Designing a minibinder for a Malus baccata LEA-2 protein

The target is the late embryogenesis abundant protein LEA-2 subgroup domain-containing protein from Malus baccata.

Target sequence, possibly one domain of the protein: MDVQFGVKNTNFGHFKYGDGIVEFDYRGTKIGQTNVYEAHARALSTKKVDTSLYLSSNELKGNSQLASDISSGIILVTSTSRLEGKIHLIKVIEKRSAQLNCTMEIVLATQSVQNIVCK

Starting minibinder, 86 residues: NITPEMREEARRAGQEAARSMRRAFERERREGREPSLEDILRQLLMQAGFQIQALKMLQLGASKEDVEAARKAFEEAFEEYLKANS

Predicted structure:
Amino acid sequence: MDVQFGVKNTNFGHFKYGDGIVEFDYRGTKIGQTNVYEAHARALSTKKVDTSLYLSSNELKGNSQLASDISSGIILVTSTSRLEGKIHLIKVIEKRSAQLNCTMEIVLATQSVQNIVCK
Amino acid sequence: NITPEMREEARRAGQEAARSMRRAFERERREGREPSLEDILRQLLMQAGFQIQALKMLQLGASKEDVEAARKAFEEAFEEYLKANS
């Protein structure tokens, strides 16, 4: 009898995924992106997270519509993103992917992001 | 499909991350660092990026515990980002 059936695998039902890239746009112009992901490493490696954001300063500085939104205190941003992952079930690995398009409001007075709506 | 439960859990995780990020940011400010508008936008988009990531994870079958682990890792990465840019 194969002992692998009798051993509780700590990876049962665990979700593993690759890079999560979120690209941000302002009124049709890409203003930046962030990489938000968690690599779940096996035995010998540690969990590693890389999160960063790149802002395109030229698009930010030269945009009169953005200057108007900053003065009014609300900036409308859209995003696109995709994630691929694998669900480890007993004796089965199921590959899945997701893509989301979102809208959101940056409210400068409260320094908060509100109304993130994704589809 | 995105369910109302997935949206609420992602929102909750994002709000918790935002609270932690605000606390870390205030600690850096007290050490004499003045945030620019670009710094604020970067922070807010990183927060939004995490909430969107959490929603994607839930959509792909991740558990609430998976999202919680991701939130903690994101918060650690954000604190390292702040120290590197202080």

All structures and binding effects here are computed predictions, not measurements.

Q: Is changing binder Arg42 to Tyr and Ala62 to Gly predicted to make the complex less stable?

A: Yes, much less stable than with the starting design. Tyr42 still rests against target Leu53, but Gly62, lacking a side chain, loses target Phe15. The binder shifts, and its Ile40 and Leu41 leave target Gln111 and Ile106. Either substitution could be responsible.

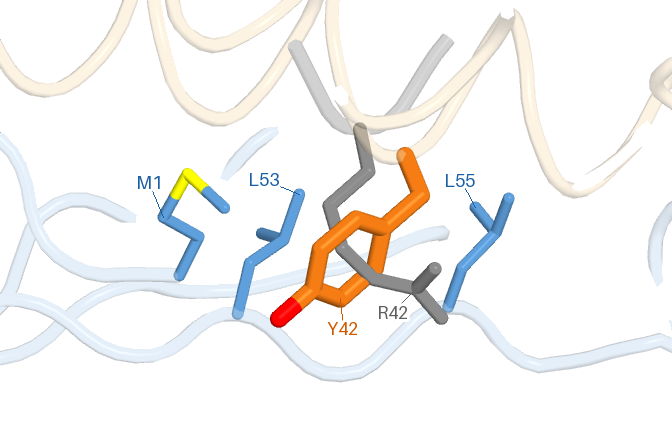
Binder Arg42 to Tyr near target Met1, Leu53 and Leu55, with the old side chain gray, the new one orange and target residues blue. Throughout, dashed lines are the polar contacts of just the one model drawn; the text counts only contacts that most of the models share.

Q: Would a design with Leu45 to Ala and Phe50 to Tyr outcompete the starting design?

A: No, it is predicted to lose. Binder Leu45 lies against target Phe24 and Leu53, whereas alanine only grazes target Phe5 and Leu53, probably leaving this hydrophobic patch poorly covered. Tyr50 loses a faint contact with target Val36, and the binder docks differently.

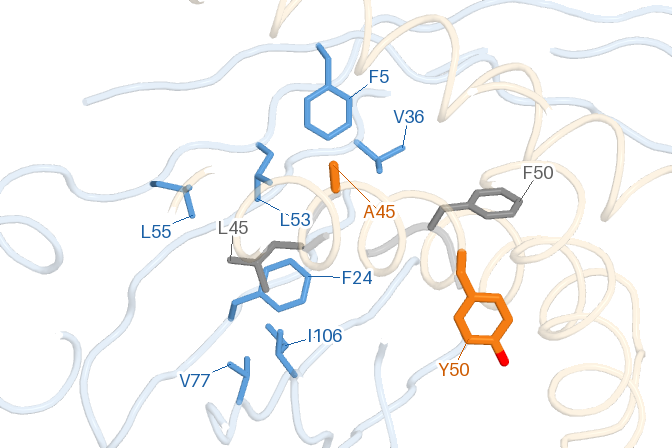
Binder Leu45 to Ala and Phe50 to Tyr, with target Phe5, Phe24, Val36 and Leu53.

Q: Does changing binder Gln53 to Ala and Glu80 to Asp weaken or strengthen predicted binding?

A: It weakens it greatly. Gln53 reaches target Val36, alanine does not, and the binder adopts another pose. Binder position 80 has no lasting contact either way, so shortening Gln53 is the likelier cause.

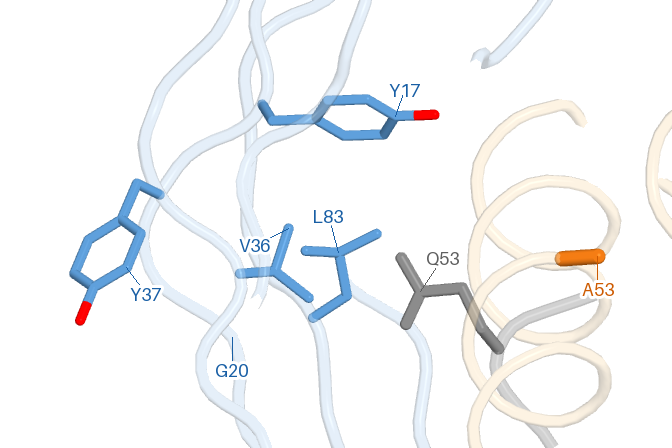
Binder Gln53 to Ala, with target Tyr17, Val36 and Leu83.

Q: Is a design with Leu41 to Glu and Phe74 to Trp a stronger predicted binder than the best design so far?

A: No, weaker. Binder Leu41 meets target Ile106, while glutamate lies against target Leu55 in a changed pose. Placing a charge among these nonpolar side chains is probably costly. Neither residue at binder position 74 makes a steady contact here.

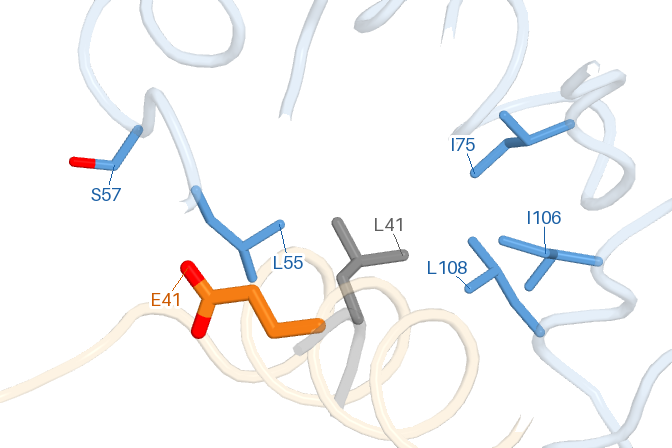
Binder Leu41 to Glu, with target Leu55, Ile75, Ile106 and Leu108.

Q: Does changing binder Leu44 and Leu45 both to Phe destabilize the modelled complex?

A: Yes, severely. The binder docks differently, with position 44 trading target Gln111, Ser112 and Val113 for Phe24, Ile31 and Leu55. Phe45 keeps target Leu53 but loses Phe24. The rings may be too bulky for the spaces the leucines fill.

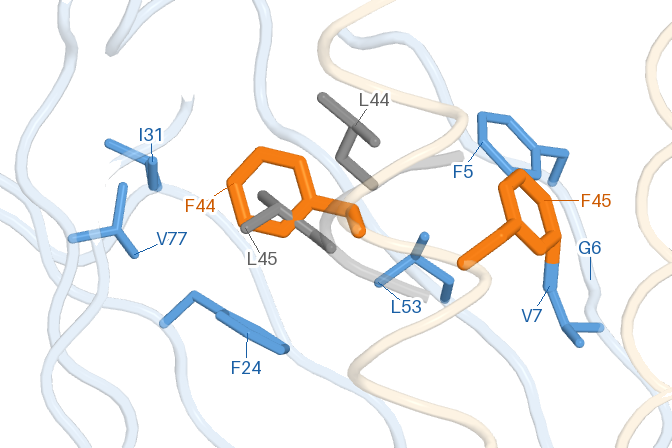
Binder Leu44 to Phe and Leu45 to Phe, with target Phe24, Ile31 and Leu53.

Q: Would a design with Glu28 to Ala and Glu31 to Arg outcompete the best design so far?

A: Yes, it is predicted to, and both substitutions are carried forward. Both lie in the first helix, without steady target contact before or after. Elsewhere, binder Arg42 gains a hydrogen bond to the backbone of target Thr51, binder Leu41 gains target Leu55, and binder Phe74 gains target Val36. The benefit seems indirect, perhaps arising from altered charge or helix stability.

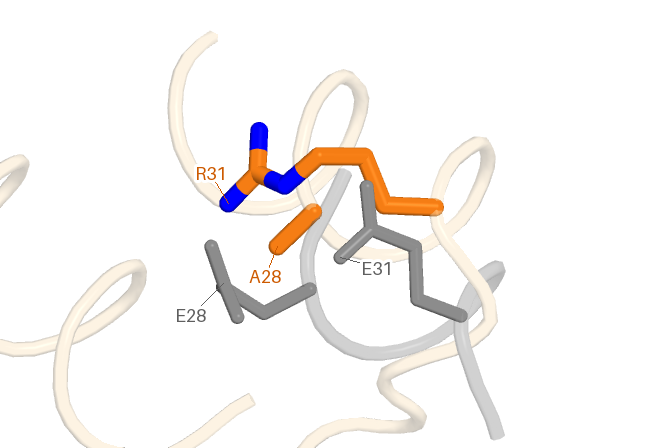
Binder Glu28 to Ala and Glu31 to Arg, with no target residue near enough to draw.

Q: Does changing binder Arg42 to Gln and Ala73 to Leu weaken or strengthen computed binding?

A: It weakens it sharply. In a new pose, Gln42 has neither the hydrogen bond to target Thr51 nor the contact with Leu53. Leu73, though larger than alanine, loses a light touch on target Val49. The two effects cannot be separated.

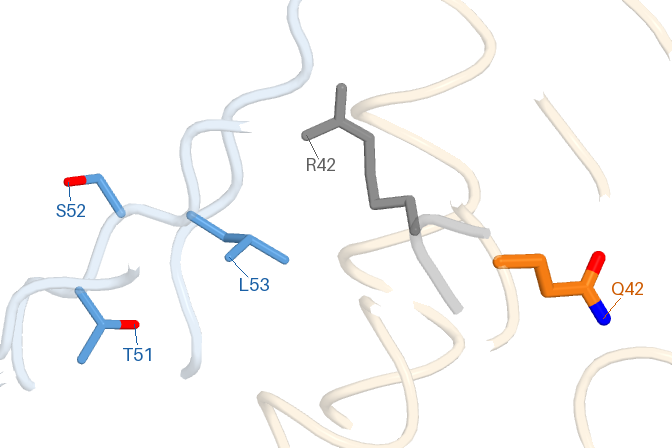
Binder Arg42 to Gln, with target Thr51, Ser52 and Leu53.

Q: Is a design with Gln47 to Asn and Leu60 to Val expected to bind more strongly than the best design so far?

A: No, far more weakly. Binder Leu60 nestles among target Phe15, Leu83, Arg96, Ser97 and Ala98, and its backbone hydrogen-bonds to Arg96. Valine retains only Phe15, suggesting that it is too short for this pocket. The pose changes, with Asn47 meeting target Met104.

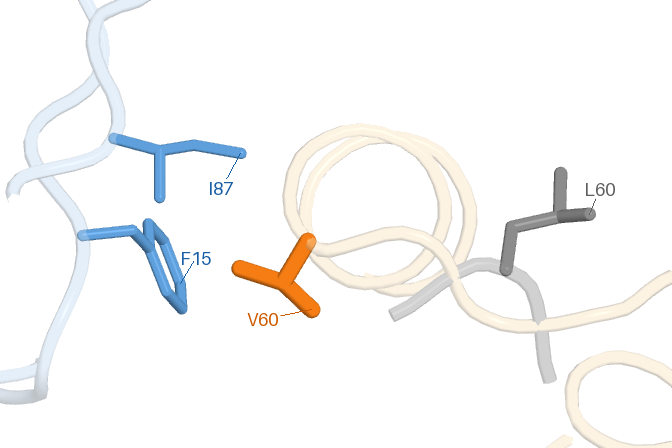
Binder Leu60 to Val, with target Phe15 and Ile87 and the old binder laid onto the new pose.

Q: Does changing binder Leu58 to Phe and Asp66 to Trp make the predicted association less stable?

A: Yes, it does. Trp66 reaches target Thr10 and Lys47, where aspartate only brushed Asn9 and Phe15, and binder position 58 stays uninvolved. However, the binder shifts, and its Arg7 and Leu55 both lose target Cys118. The new contacts may come at the expense of the existing fit.

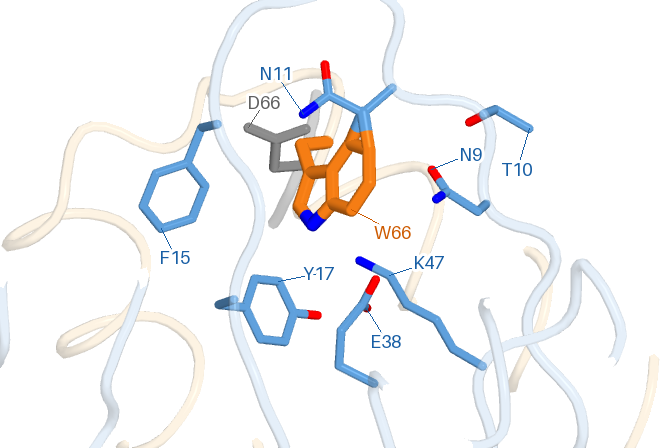
Binder Asp66 to Trp, with target Asn9, Thr10, Phe15 and Lys47.

Q: Would a design with Gln47 to Leu and Ala70 to Gly outcompete the best design so far?

A: No, it is predicted to lose badly. Gln47 only skims target Val113, while leucine engages target Phe24, Cys102 and Met104, but in a different pose. Binder position 70 holds no contact either way, although glycine could loosen the third helix.

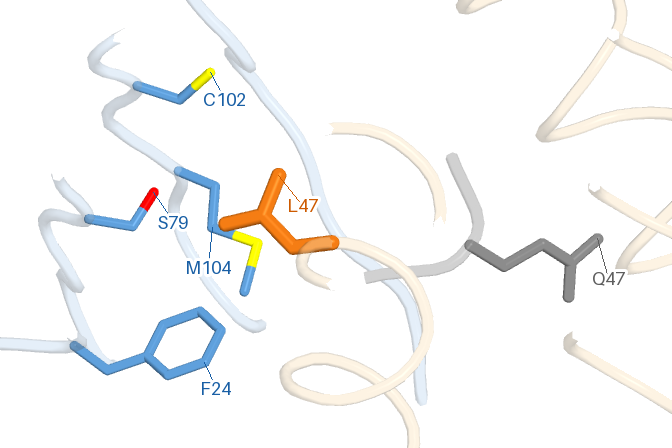
Binder Gln47 to Leu, with target Phe24, Cys102 and Met104 and the old binder laid onto the new pose.

Q: Does changing binder Arg42 to Gln and Leu60 to Trp weaken or strengthen modelled binding?

A: It weakens it greatly. This time Gln42 keeps the hydrogen bond to target Thr51. Trp60 adds target Tyr17, Glu84 and Gly85 but loses the backbone hydrogen bond to target Arg96. The pose shifts and binder Leu55 leaves target Leu100 and Cys118, so the large ring may be wedging the helix away.

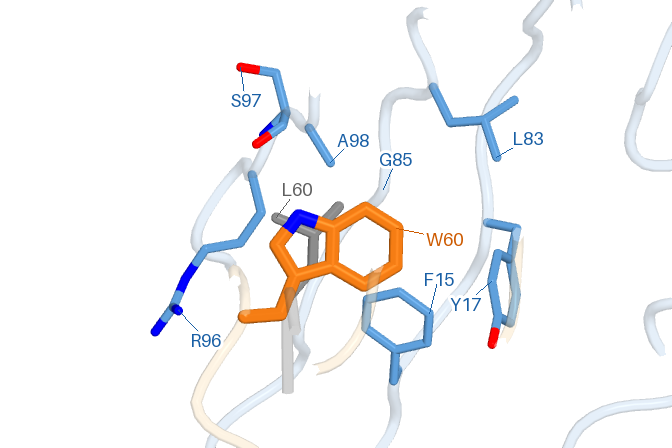
Binder Leu60 to Trp, with target Phe15, Tyr17, Leu83 and Arg96.

Q: Is a design with Gln47 to Ile and Gln51 to Val a stronger predicted binder than the best design so far?

A: No, it is about equivalent and is not kept. Ile47 gives up only a marginal contact with target Val113. Val51 rests on target Ile116 as glutamine does, suggesting that this contact needs no amide.

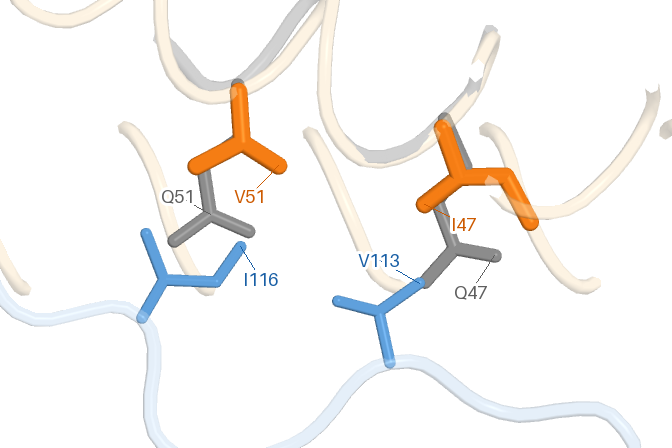
Binder Gln51 to Val and Gln47 to Ile, with target Val113 and Ile116.

Q: Does changing binder Ile2 to Val and Arg42 to Glu make the computed complex less stable?

A: Yes, less stable. Binder position 2 touches the target only lightly in both designs. Glu42 loses the hydrogen bond to target Thr51 and most of the contact with Leu53. Unlike arginine, glutamate cannot donate a hydrogen bond to a backbone carbonyl, which may explain the loss.

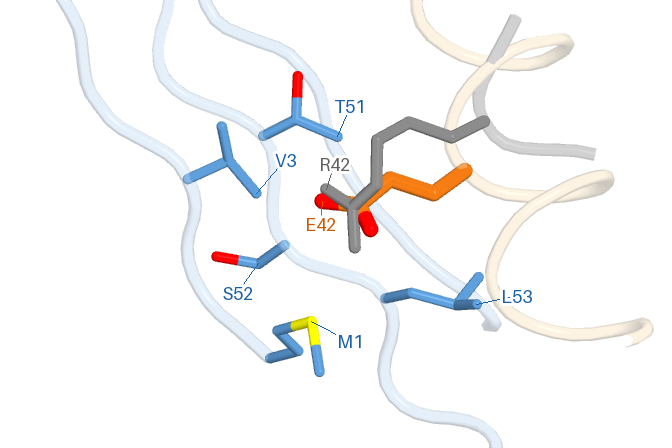
Binder Arg42 to Glu, with target Met1, Thr51 and Leu53.

Q: Would a design with Arg42 to Trp and Ile52 to Trp outcompete the best design so far?

A: No, it is expected to fall far behind. The binder cannot be placed reliably, so its new contacts are unknown. Ile52 ordinarily fits against target Val22 and Cys102, where tryptophan may lack room, but losing Arg42 could also matter.

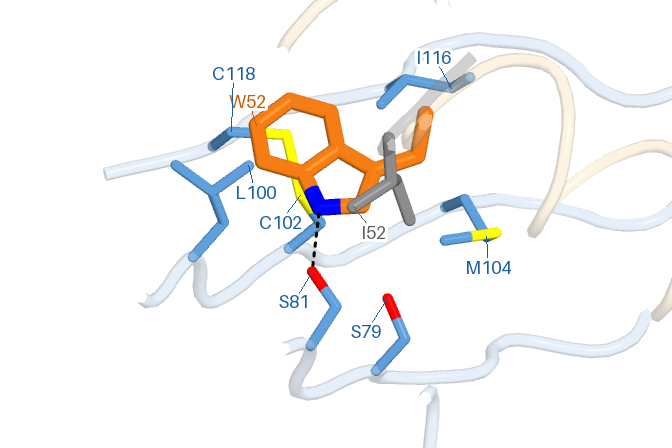
Binder Ile52 to Trp, with target Leu100, Cys102 and Met104.

Q: Does changing binder Met57 to Leu and Ala70 to Val weaken or strengthen predicted binding?

A: It weakens it by a wide margin. Met57 spans target Phe15 and Tyr17, but leucine keeps only Tyr17. Val70 now meets Phe15 and the binder shifts. Flexible methionine may follow these rings better than branched leucine does.

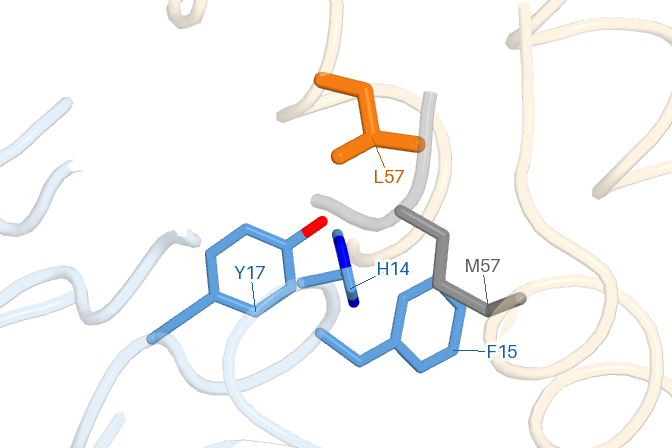
Binder Met57 to Leu, with target His14, Phe15 and Tyr17 and the old binder laid onto the new pose.

Q: Is a design with Met6 to Val and Ala69 to Lys expected to bind more strongly than the best design so far?

A: Yes, more strongly, and both substitutions are carried forward. Neither position, in the first and third helices respectively, steadily contacts the target before or after. Binder Ile2 settles against target Cys118, while binder Arg7 loses its hydrogen bond to that residue. These contacts do not explain the gain.

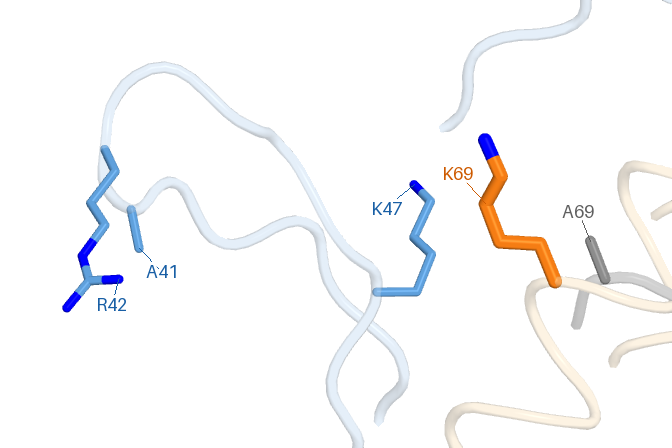
Binder Ala69 to Lys, with target Ala41, Arg42 and Lys47.

Q: Does changing binder Gln51 to Val and Gln59 to Phe destabilize the modelled association?

A: Yes, greatly. Val51 keeps target Ile116, while Phe59 exchanges light contacts with target Ala98 and Leu100 for Leu83. Binder Ile2 loses target Leu100 and Cys118, and binder Arg42 loses its bond to target Thr51. Since Val51 is tolerated in an earlier design, Phe59 is the likelier cause.

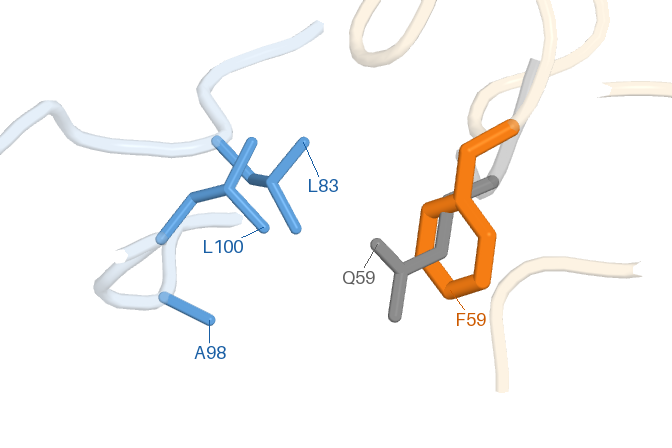
Binder Gln59 to Phe, with target Leu83, Ala98 and Leu100.

Q: Would a design with Gly49 to Lys and Ala62 to Leu outcompete the best design so far?

A: No, it is predicted to lose heavily. Lys49 presses against target Phe24 and hydrogen-bonds to Thr34, both of which glycine only grazes, and Leu62 keeps target Phe15. Yet the pose shifts, and binder Ile52 and Gln53 lose target Val22 and Val36. Glycine may be what lets the helix lie close.

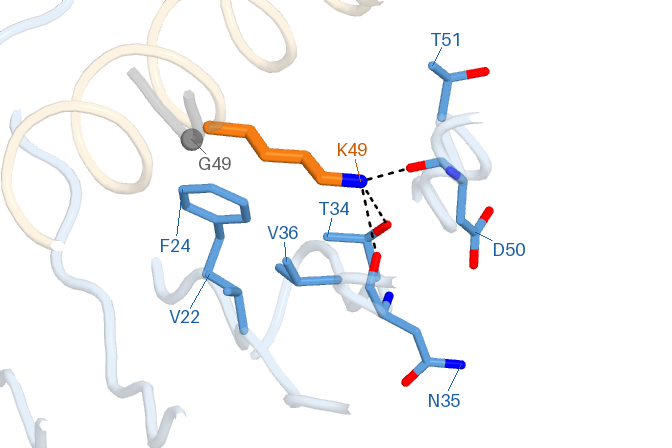
Binder Gly49 to Lys, with target Val22, Phe24, Thr34 and Val36.

Q: Does changing binder Arg42 to Leu and Gln51 to Ser weaken or strengthen computed binding?

A: It weakens it sharply. Leu42 contacts target Val3, Phe5 and Leu53, but its side chain cannot hydrogen-bond to Thr51. The short Ser51 scarcely reaches target Ile116. Both losses could contribute.

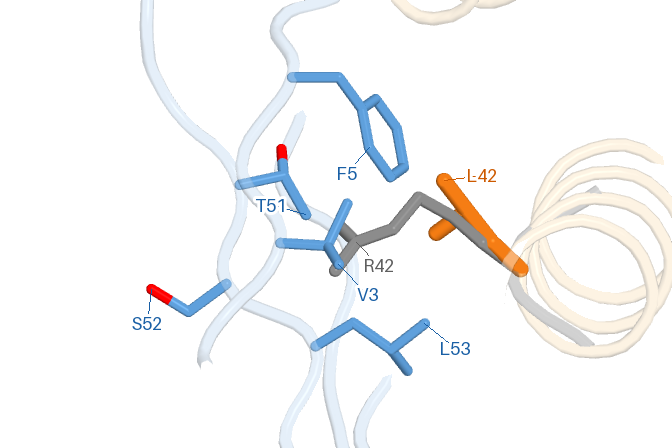
Binder Arg42 to Leu, with target Val3, Phe5, Thr51 and Leu53.

The best design overall carries Met6 to Val, Glu28 to Ala, Glu31 to Arg and Ala69 to Lys. It is predicted to bind far better than the starting design, with a confidently modelled interface.

Final sequence: NITPEVREEARRAGQEAARSMRRAFERARRRGREPSLEDILRQLLMQAGFQIQALKMLQLGASKEDVEKARKAFEEAFEEYLKANS

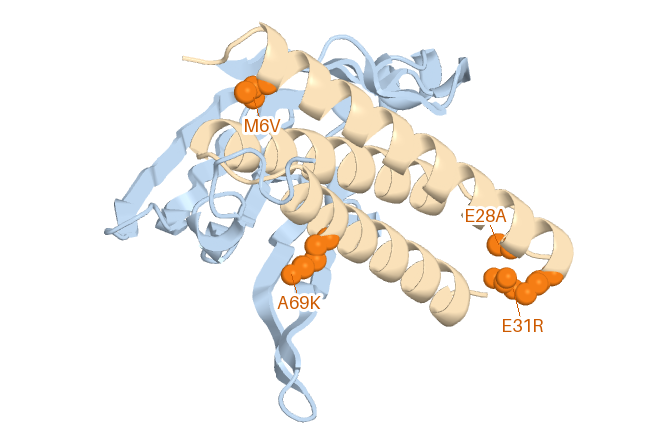
The final complex, with the target pale blue, the binder pale orange and the side chains that differ from the start as orange spheres.

The predictions favor a binder whose second helix lays a largely hydrophobic face across the target's strands. Binder Leu41 covers target Leu55 and Ile106, Leu44 covers target Gln111 to Val113, Leu45 meets target Phe24, and Ile52 meets target Val22 and Cys102. Further along, binder Leu55 covers target Leu100 and Cys118, Met57 meets target Tyr17, and Leu60 fills the pocket around target Phe15, Leu83 and Arg96. Medium-sized nonpolar side chains appear to suit these sites. The predictions also favor keeping binder Arg42 for its hydrogen bond to target Thr51, Gln53 against target Val36, glutamine or valine at position 51, and glycine at position 49.

Because every substitution comes paired with another, these preferences remain inferences. The predictions disfavor shrinking the interface leucines, adding charge at binder positions 41 or 49, and crowding the contact helix with aromatic rings, even when new contacts appear. They favor leaving that face intact and adjusting positions outside the direct interface.